Designing a minibinder against a protein-serine/threonine phosphatase from Elapidae

Target sequence: VRYILNVTREIDNFFPGVFEYHNIRVYDEEATDLLAYWNDTYKFISKAKKNGSKCLVHCKMGVSRSASTVIAYAMKEYGWNLDRAYDYVKERRSVTKPNPSFMRQLEEYQGILLAR

Starting binder sequence: SRKKLLKKIRKALKKAIKENDIDFDELTVEAIVYIFATHVEEAFEEDGEKEVEAEIFVIPPDPDEGPGIFDLDLEKTEDGIDIEISYFSANDQ

This is the structural model for those sequences.
Amino acid sequence: VRYILNVTREIDNFFPGVFEYHNIRVYDEEATDLLAYWNDTYKFISKAKKNGSKCLVHCKMGVSRSASTVIAYAMKEYGWNLDRAYDYVKERRSVTKPNPSFMRQLEEYQGILLAR
Amino acid sequence: SRKKLLKKIRKALKKAIKENDIDFDELTVEAIVYIFATHVEEAFEEDGEKEVEAEIFVIPPDPDEGPGIFDLDLEKTEDGIDIEISYFSANDQ
Repeated sequence: VRYILNVTREIDNFFPGVFEYHNIRVYDEEATDLLAYWNDTYKFISKAKKNGSKCLVHCKMGVSRSASTVIAYAMKEYGWNLDRAYDYVKERRSVTKPNPSFMRQLEEYQGILLAR
Repeated sequence: SRKKLLKKIRKALKKAIKENDIDFDELTVEAIVYIFATHVEEAFEEDGEKEVEAEIFVIPPDPDEGPGIFDLDLEKTEDGIDIEISYFSANDQ
């Protein structure tokens, strides 16, 4: 692993000379617009893939922001529909559901991906 | 203590890595340890809670694999801190 994606406001980059970091400084709030960042997060994770590296994705407390980002990535990269991507994450344990606003954003993202 | 917390997290993480045959180098292990430690410390400060749950997603470069998930469960007891780390992967992919 050499790529770390932080979807949190609060957590610092501990090893900046060793890992490449991308920080999305957002709150886990209804008003937070994660959809606006999912093109950027896709590009970062895809850069890790291109370099043959694993990428870590995390957020503070509730995991809603990181789970939403991983679901969005799975939909675009793996071609999974929202139901499949959501169930994958939920069934792998202890994932707090994306809040209702993030779920609406994921539904919108699904529509964008299908529009070609 | 922070030093004691880091040591416990590192031990639990290395156990989960070994049990799941994950190929991580020492730098990756330390990065995960620090992420988890920060989550735990912030949860203790914010809530004074005696139980903490944190998760880190691992996105593999191989599209035939799905994301993996490290899950940390910590309970602060009178005897100290009990930490369990589990890893869940896309074995059904």

All structures and outcomes here are computed predictions, not measurements.

Round 1 makes the binder changes E55K and V58E, and the predicted outcome is essentially no change in affinity. On the binder's first strand, Lys55 trades the glutamate's hydrogen bond to target Val95 for bonds to Met61 and Ser94. Glu58 keeps the valine's contacts with target Lys54 and Leu56 and adds a salt bridge to the lysine. These new polar contacts bring no net benefit, so the starting sequence remains the working design.

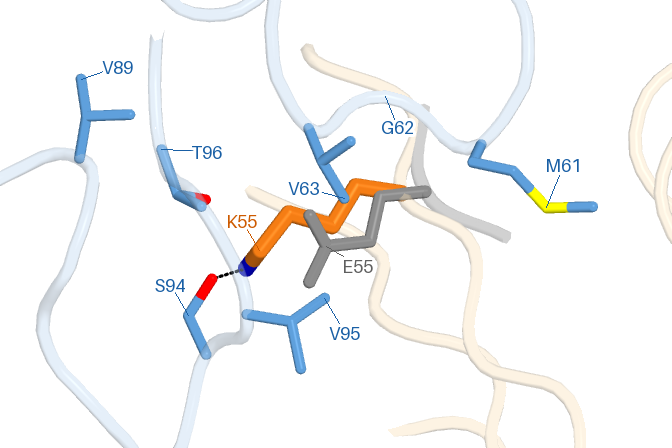
E55K near target Met61, Ser94 and Val95, with the old side chain gray, the new one orange and target residues blue. Here and below, any dashes link polar atoms that lie close in one sampled model; a bond that most other predictions lack is treated as absent in the text.

In round 2, F57Y with E65Q is predicted to be neutral for binding. Binder Phe57, on the same strand, pairs its backbone with target Val57 and rests its ring against Val57, Ser66, Ala67, Val70 and Val89. Tyrosine preserves all of this, suggesting room for a hydroxyl. Binder loop residue 65 hardly reaches the target in either form.

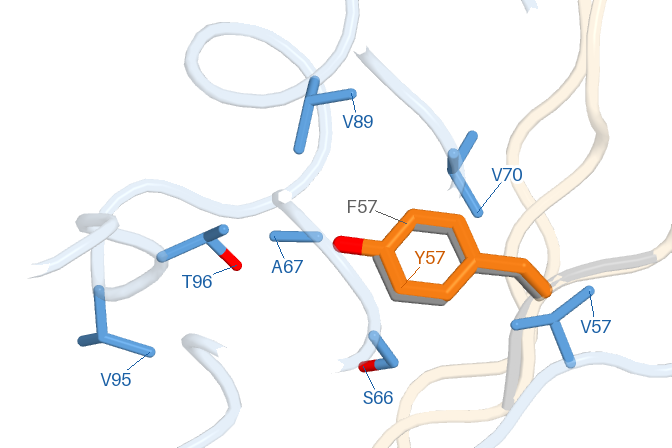
F57Y among target Val57, Ser66, Ala67, Val70 and Val89.

With L27D, Y34L, E55D and V58E in round 3, the binder's predicted grip stays about the same. On its second helix, Asp27 still touches target Val18, and Leu34 covers Phe14 and Phe15 as the tyrosine did. The shorter Asp55 leaves target Val95 for a salt bridge with Arg93, while Glu58 again pairs with Lys54. Complementing these positive charges appears to add little.

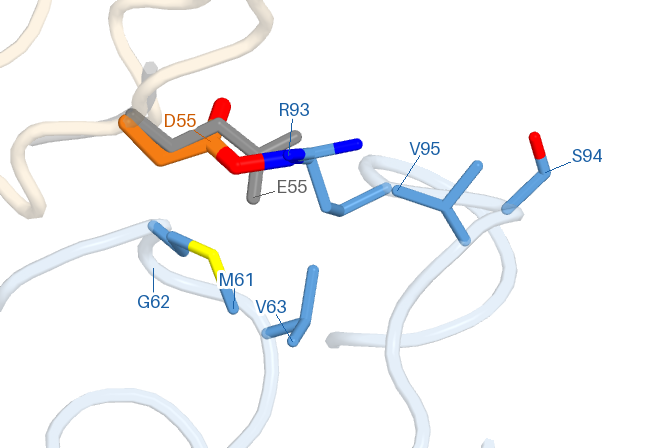
E55D near target Val63, Arg93, Ser94 and Val95.

When round 4 introduces H39Q, I69W, F88D and Q93D, modelled binding is essentially unchanged. In the binder's second helix, Gln39 keeps the histidine's hydrogen bond to the backbone of target Cys59 but loses Ile11. Strand residues Trp69 and Asp88 both still lie against target Arg92, though position 88 lets go of Arg93. The binder's terminal residue 93 has no lasting contact before or after.

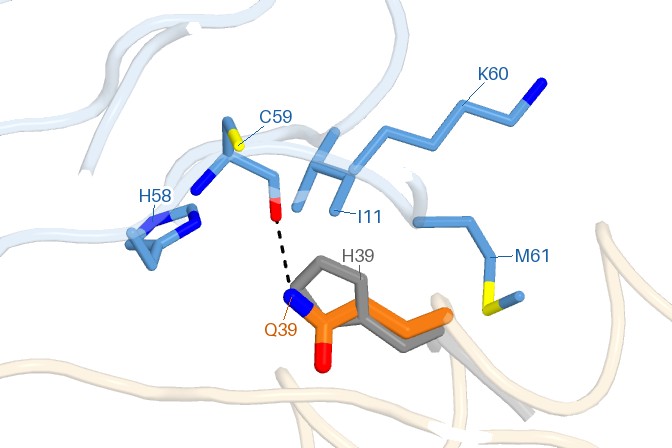
H39Q beside target Ile11, Cys59 and Lys60.

Relative to the working design, P67L and Q93R in round 5 leave the predicted association about where it was. In a binder loop, Leu67 gives up the proline's contact with target Tyr78 but keeps Val70 and the backbone hydrogen bond to Tyr88. A nonpolar replacement seems adequate here. Binder Arg93 finds no partner.

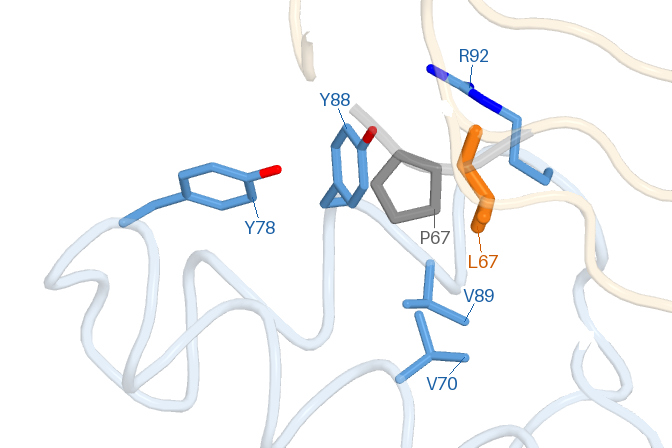
P67L near target Val70, Tyr78 and Tyr88.

If T28V, I35L, I59D and I69A are introduced, as in round 6, binding is expected to weaken. Binder Ile59, on the first strand, lies in a largely hydrophobic pocket of target Ile45, Cys55, Val57, Val70 and Tyr73. Asp59 keeps the backbone pairing with Cys55 but abandons the pocket for Lys54, plausibly because burying a charge is costly. That is the likeliest cause, although binder Val28 also loses a hydrogen bond to target Val1 and Ala69 loses Arg92. Binder Leu35 still meets target His58.

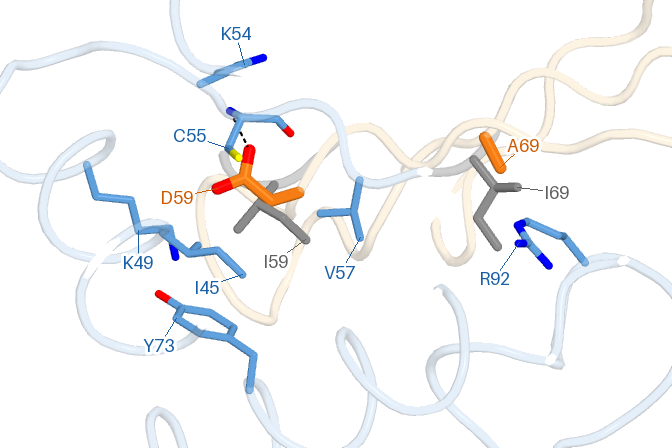
I59D and I69A with target Ile45, Lys54, Cys55, Val57, Tyr73 and Arg92.

For round 7, with E30R, E55Y, G66L and D71N, the prediction is no real change in affinity. Binder Arg30 still contacts target Phe15, and Tyr55 lies against Val63 and Arg93. Leu66 gives a binder loop new contact with target Tyr78, Trp80 and Tyr88, while Asn71 forfeits the aspartate's salt bridge to Arg93. The gain and loss may cancel, or both may be minor.

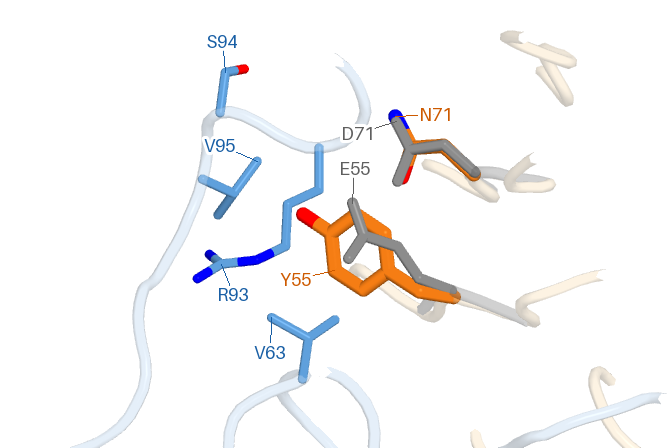
E55Y and D71N near target Val63 and Arg93.

The round 8 pair, L27K and I59Q, is a predicted loss for binding. Binder Lys27 retains the contact with target Val18, and this position accepted a charge in round 3. Suspicion therefore falls on Gln59, which still reaches target Ile45 and Tyr73 but no longer packs against Cys55, Val57 or Val70. Even an uncharged polar side chain seems a poor match for this pocket.

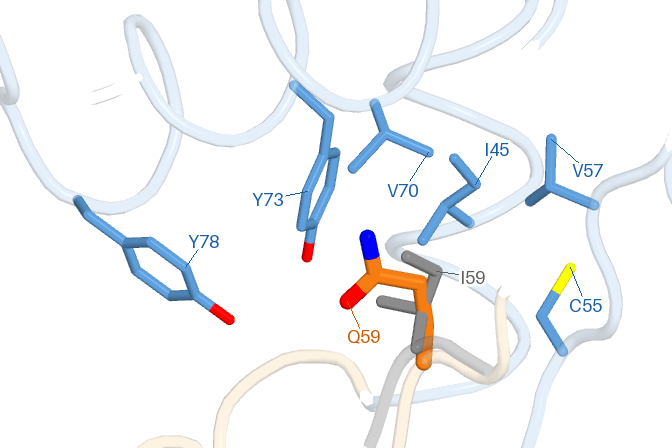
I59Q among target Ile45, Cys55, Val57, Val70 and Tyr73.

With A90R and Q93L in round 9, the modelled hold on the target is about as firm as before. Binder loop residue 90 hydrogen-bonds to target Tyr88 through its backbone, which arginine can do as well as alanine. Leu93 gives the binder's tail a new contact with target Trp80, without evident benefit.

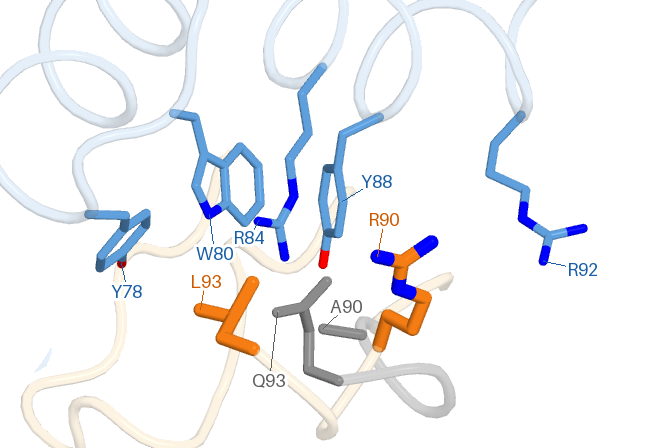
A90R and Q93L near target Trp80 and Tyr88.

When round 10 brings in E42D, E46D, P67L and S89E, predicted binding barely moves. On the binder's second helix, Asp42 preserves the salt bridge to target Lys60 despite being shorter. Leu67 again holds target Val70 and Tyr88, now adding Val89. Binder positions 46 and 89 only graze the target with either side chain.

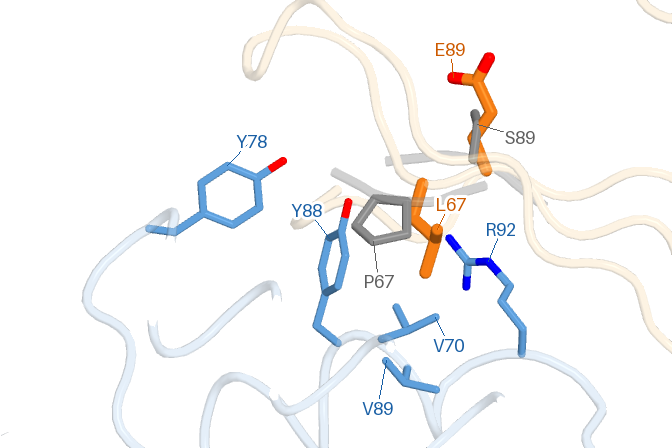
P67L and S89E near target Val70, Tyr88, Val89 and Arg92.

Compared with the working design, still the starting sequence, Y34L and H39Q in round 11 do not appreciably alter the computed association. Binder Leu34 again stands in for tyrosine against target Phe14 and Phe15. Gln39 keeps the hydrogen bond to target Cys59 and exchanges Ile11 for Met61. Neither binder position seems to need a ring.

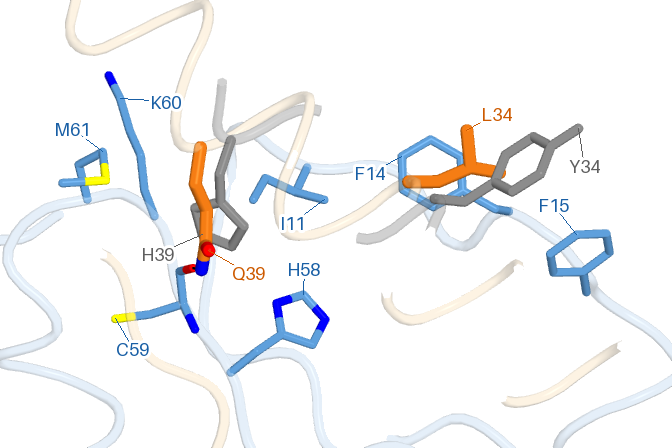
H39Q and Y34L near target Ile11, Phe14, Phe15, Cys59 and Met61.

If I32L, E55D, F88Y and S89D are introduced, as in round 12, binding is expected to stay about the same. Binder Leu32 keeps the isoleucine's contact with target Leu56, and Asp55 again forms a salt bridge with Arg93. Tyr88 loses target Arg93 but keeps Arg92, to which Asp89 adds a backbone hydrogen bond. Contacts around these arginines appear easily exchanged.

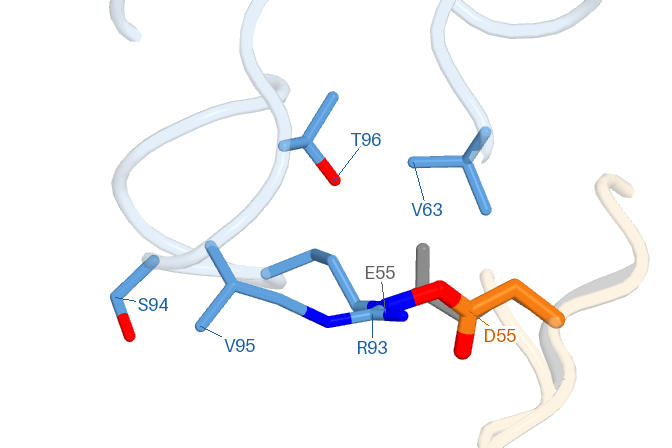
E55D near target Val63, Arg93 and Val95.

Round 13 combines Y34N, H39Q, E42Y and E55A, and the predicted outcome is a gain in affinity. Along the binder's second helix, Asn34 keeps target Phe14 but loses Phe15, and Gln39 now hydrogen-bonds to the backbones of both Cys59 and Lys60. Tyr42 gives up the salt bridge to target Lys60, yet still lies against it and reaches the backbone of Glu10 with a hydrogen bond.

On the binder's first strand, Ala55 pairs its backbone with target Met61, and Phe57 gains Gly62. A smaller residue at 55 may let the strand settle closer, but Lys55 made the same backbone bond without benefit, and H39Q featured in neutral rounds. The credit belongs to the set, and all four changes enter the working design.

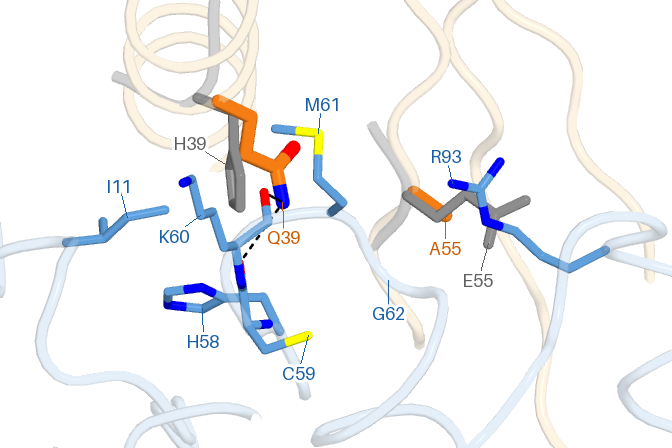
H39Q and E55A near target Cys59, Lys60, Met61 and Gly62.

In round 14, A31V with D92P is a predicted gain for binding. In the binder's second helix, Val31 keeps the alanine's contacts with target Phe15 and Phe19 and extends to Ile4, probably filling this hydrophobic patch better. In the tail, Asp92 scarcely met the target, whereas Pro92 rests on target Tyr78 and Trp80 and makes backbone hydrogen bonds to Trp80 and Arg84. Proline offers a nonpolar ring to these aromatics and may also stiffen the tail. Their separate effects are unknown, and both changes are carried forward.

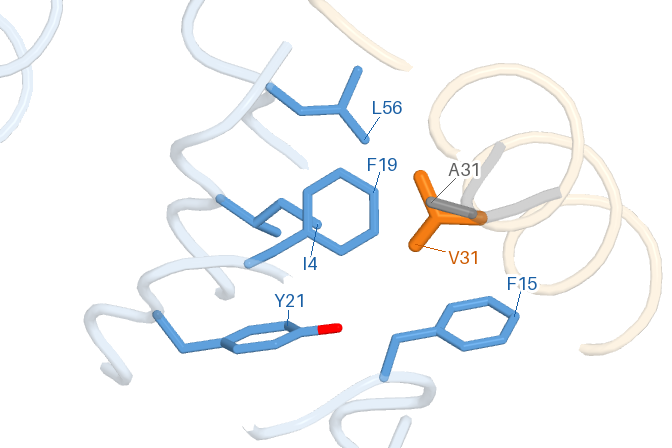
A31V facing target Ile4, Phe15 and Phe19.

With D25Q, I32Y, E53K and F57I in round 15, the binder's predicted grip loosens greatly. Binder Ile57 keeps its backbone pairing, but of the ring's packing partners only target Ser66 and Val70 remain. Since tyrosine was tolerated here, a shorter, branched side chain probably underfills the site. Binder Gln25 also loses the salt bridge to target Arg2, and the bulkier Tyr32, now touching Val1 as well as Leu56, may disturb its neighbors. Binder Lys53 still contacts target Val95.

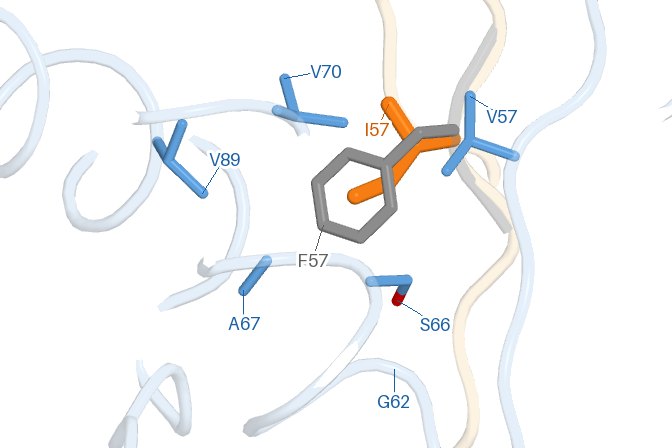
F57I among target Val57, Gly62, Ser66, Ala67, Val70 and Val89.

When round 16 introduces E53D, F57Y, I69P and Q93L, modelled binding is weakened. Binder Asp53 gains a salt bridge to target Arg93, Tyr57 keeps the ring's contacts and adds a hydrogen bond to Gly62, and Leu93 has no stable partner. These contacts do not readily explain the loss. F57Y and Q93L appeared in neutral rounds, albeit on the starting sequence, which points tentatively to Pro69. It exchanges target Val89 for Arg93 and, lacking a backbone NH, could distort the binder's second strand.

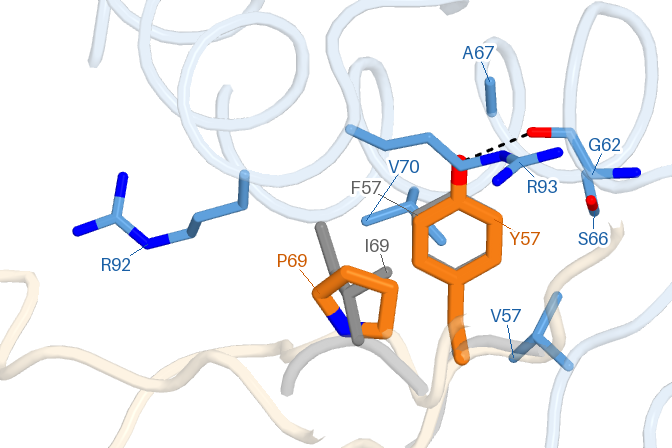
F57Y and I69P near target Gly62, Val70, Arg92 and Arg93.

Relative to the working design, L27E, V58K, I59M and S89T in round 17 greatly weaken the predicted association. Binder Met59 keeps target Val70 and Tyr73 and gains Val57 but loses Ile45, so the pocket may care about shape as well as hydrophobicity. Lys58 shifts from target Lys54 to Leu56, perhaps through charge repulsion, since glutamate was tolerated there. Binder Glu27 touches target Val18 and Phe19, and Thr89 remains marginal. Positions 58 and 59 are both plausible causes.

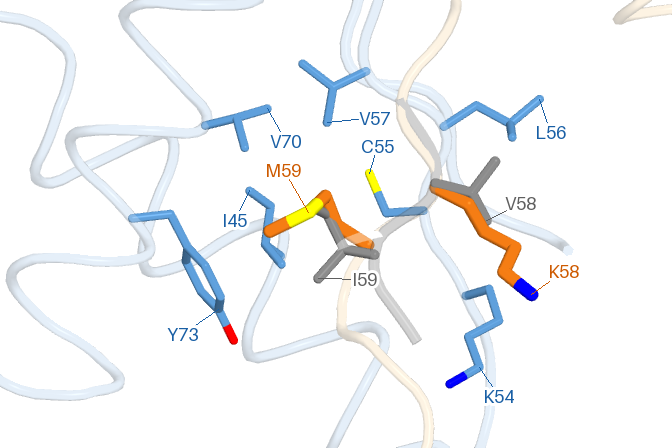
I59M and V58K near target Ile45, Lys54, Leu56, Val70 and Tyr73.

The best design is that of round 14, carrying A31V, Y34N, H39Q, E42Y, E55A and D92P, and it is predicted to bind far better than the start.

Its sequence: SRKKLLKKIRKALKKAIKENDIDFDELTVEVIVNIFATQVEYAFEEDGEKEVEAAIFVIPPDPDEGPGIFDLDLEKTEDGIDIEISYFSANPQ

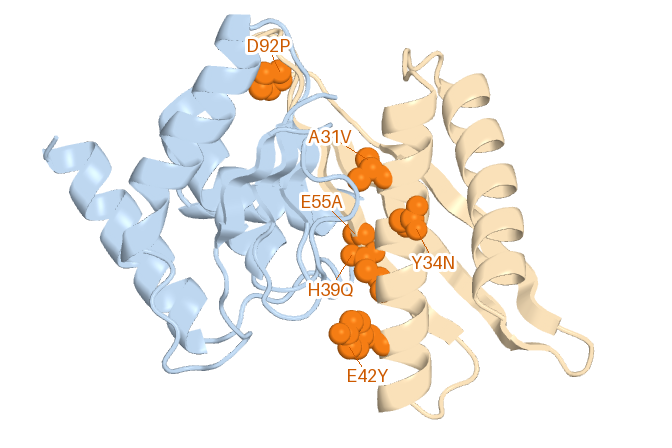
The final complex, with the target pale blue, the binder pale orange and side chains that differ from the start as orange spheres.

The predictions favor a binder strand that pairs with target Cys55, Val57 and Met61, presenting an aromatic ring at binder position 57 and isoleucine at 59. On the second helix, they favor Val31 against the target's Ile4, Phe15 and Phe19, and the combination of Asn34, Gln39 and Tyr42 with a small residue at strand position 55, where Gln39 and Tyr42 hydrogen-bond to the target's backbone. In the tail, they favor Pro92 against target Tyr78 and Trp80.

Extra salt bridges to target Lys54 or Arg93 bring no predicted advantage, and binder positions 27 and 93 seem permissive. The changes to avoid, all judged from rounds with several changes, are polar residues or methionine at 59, loss of the ring at 57, lysine at 58 and proline at 69.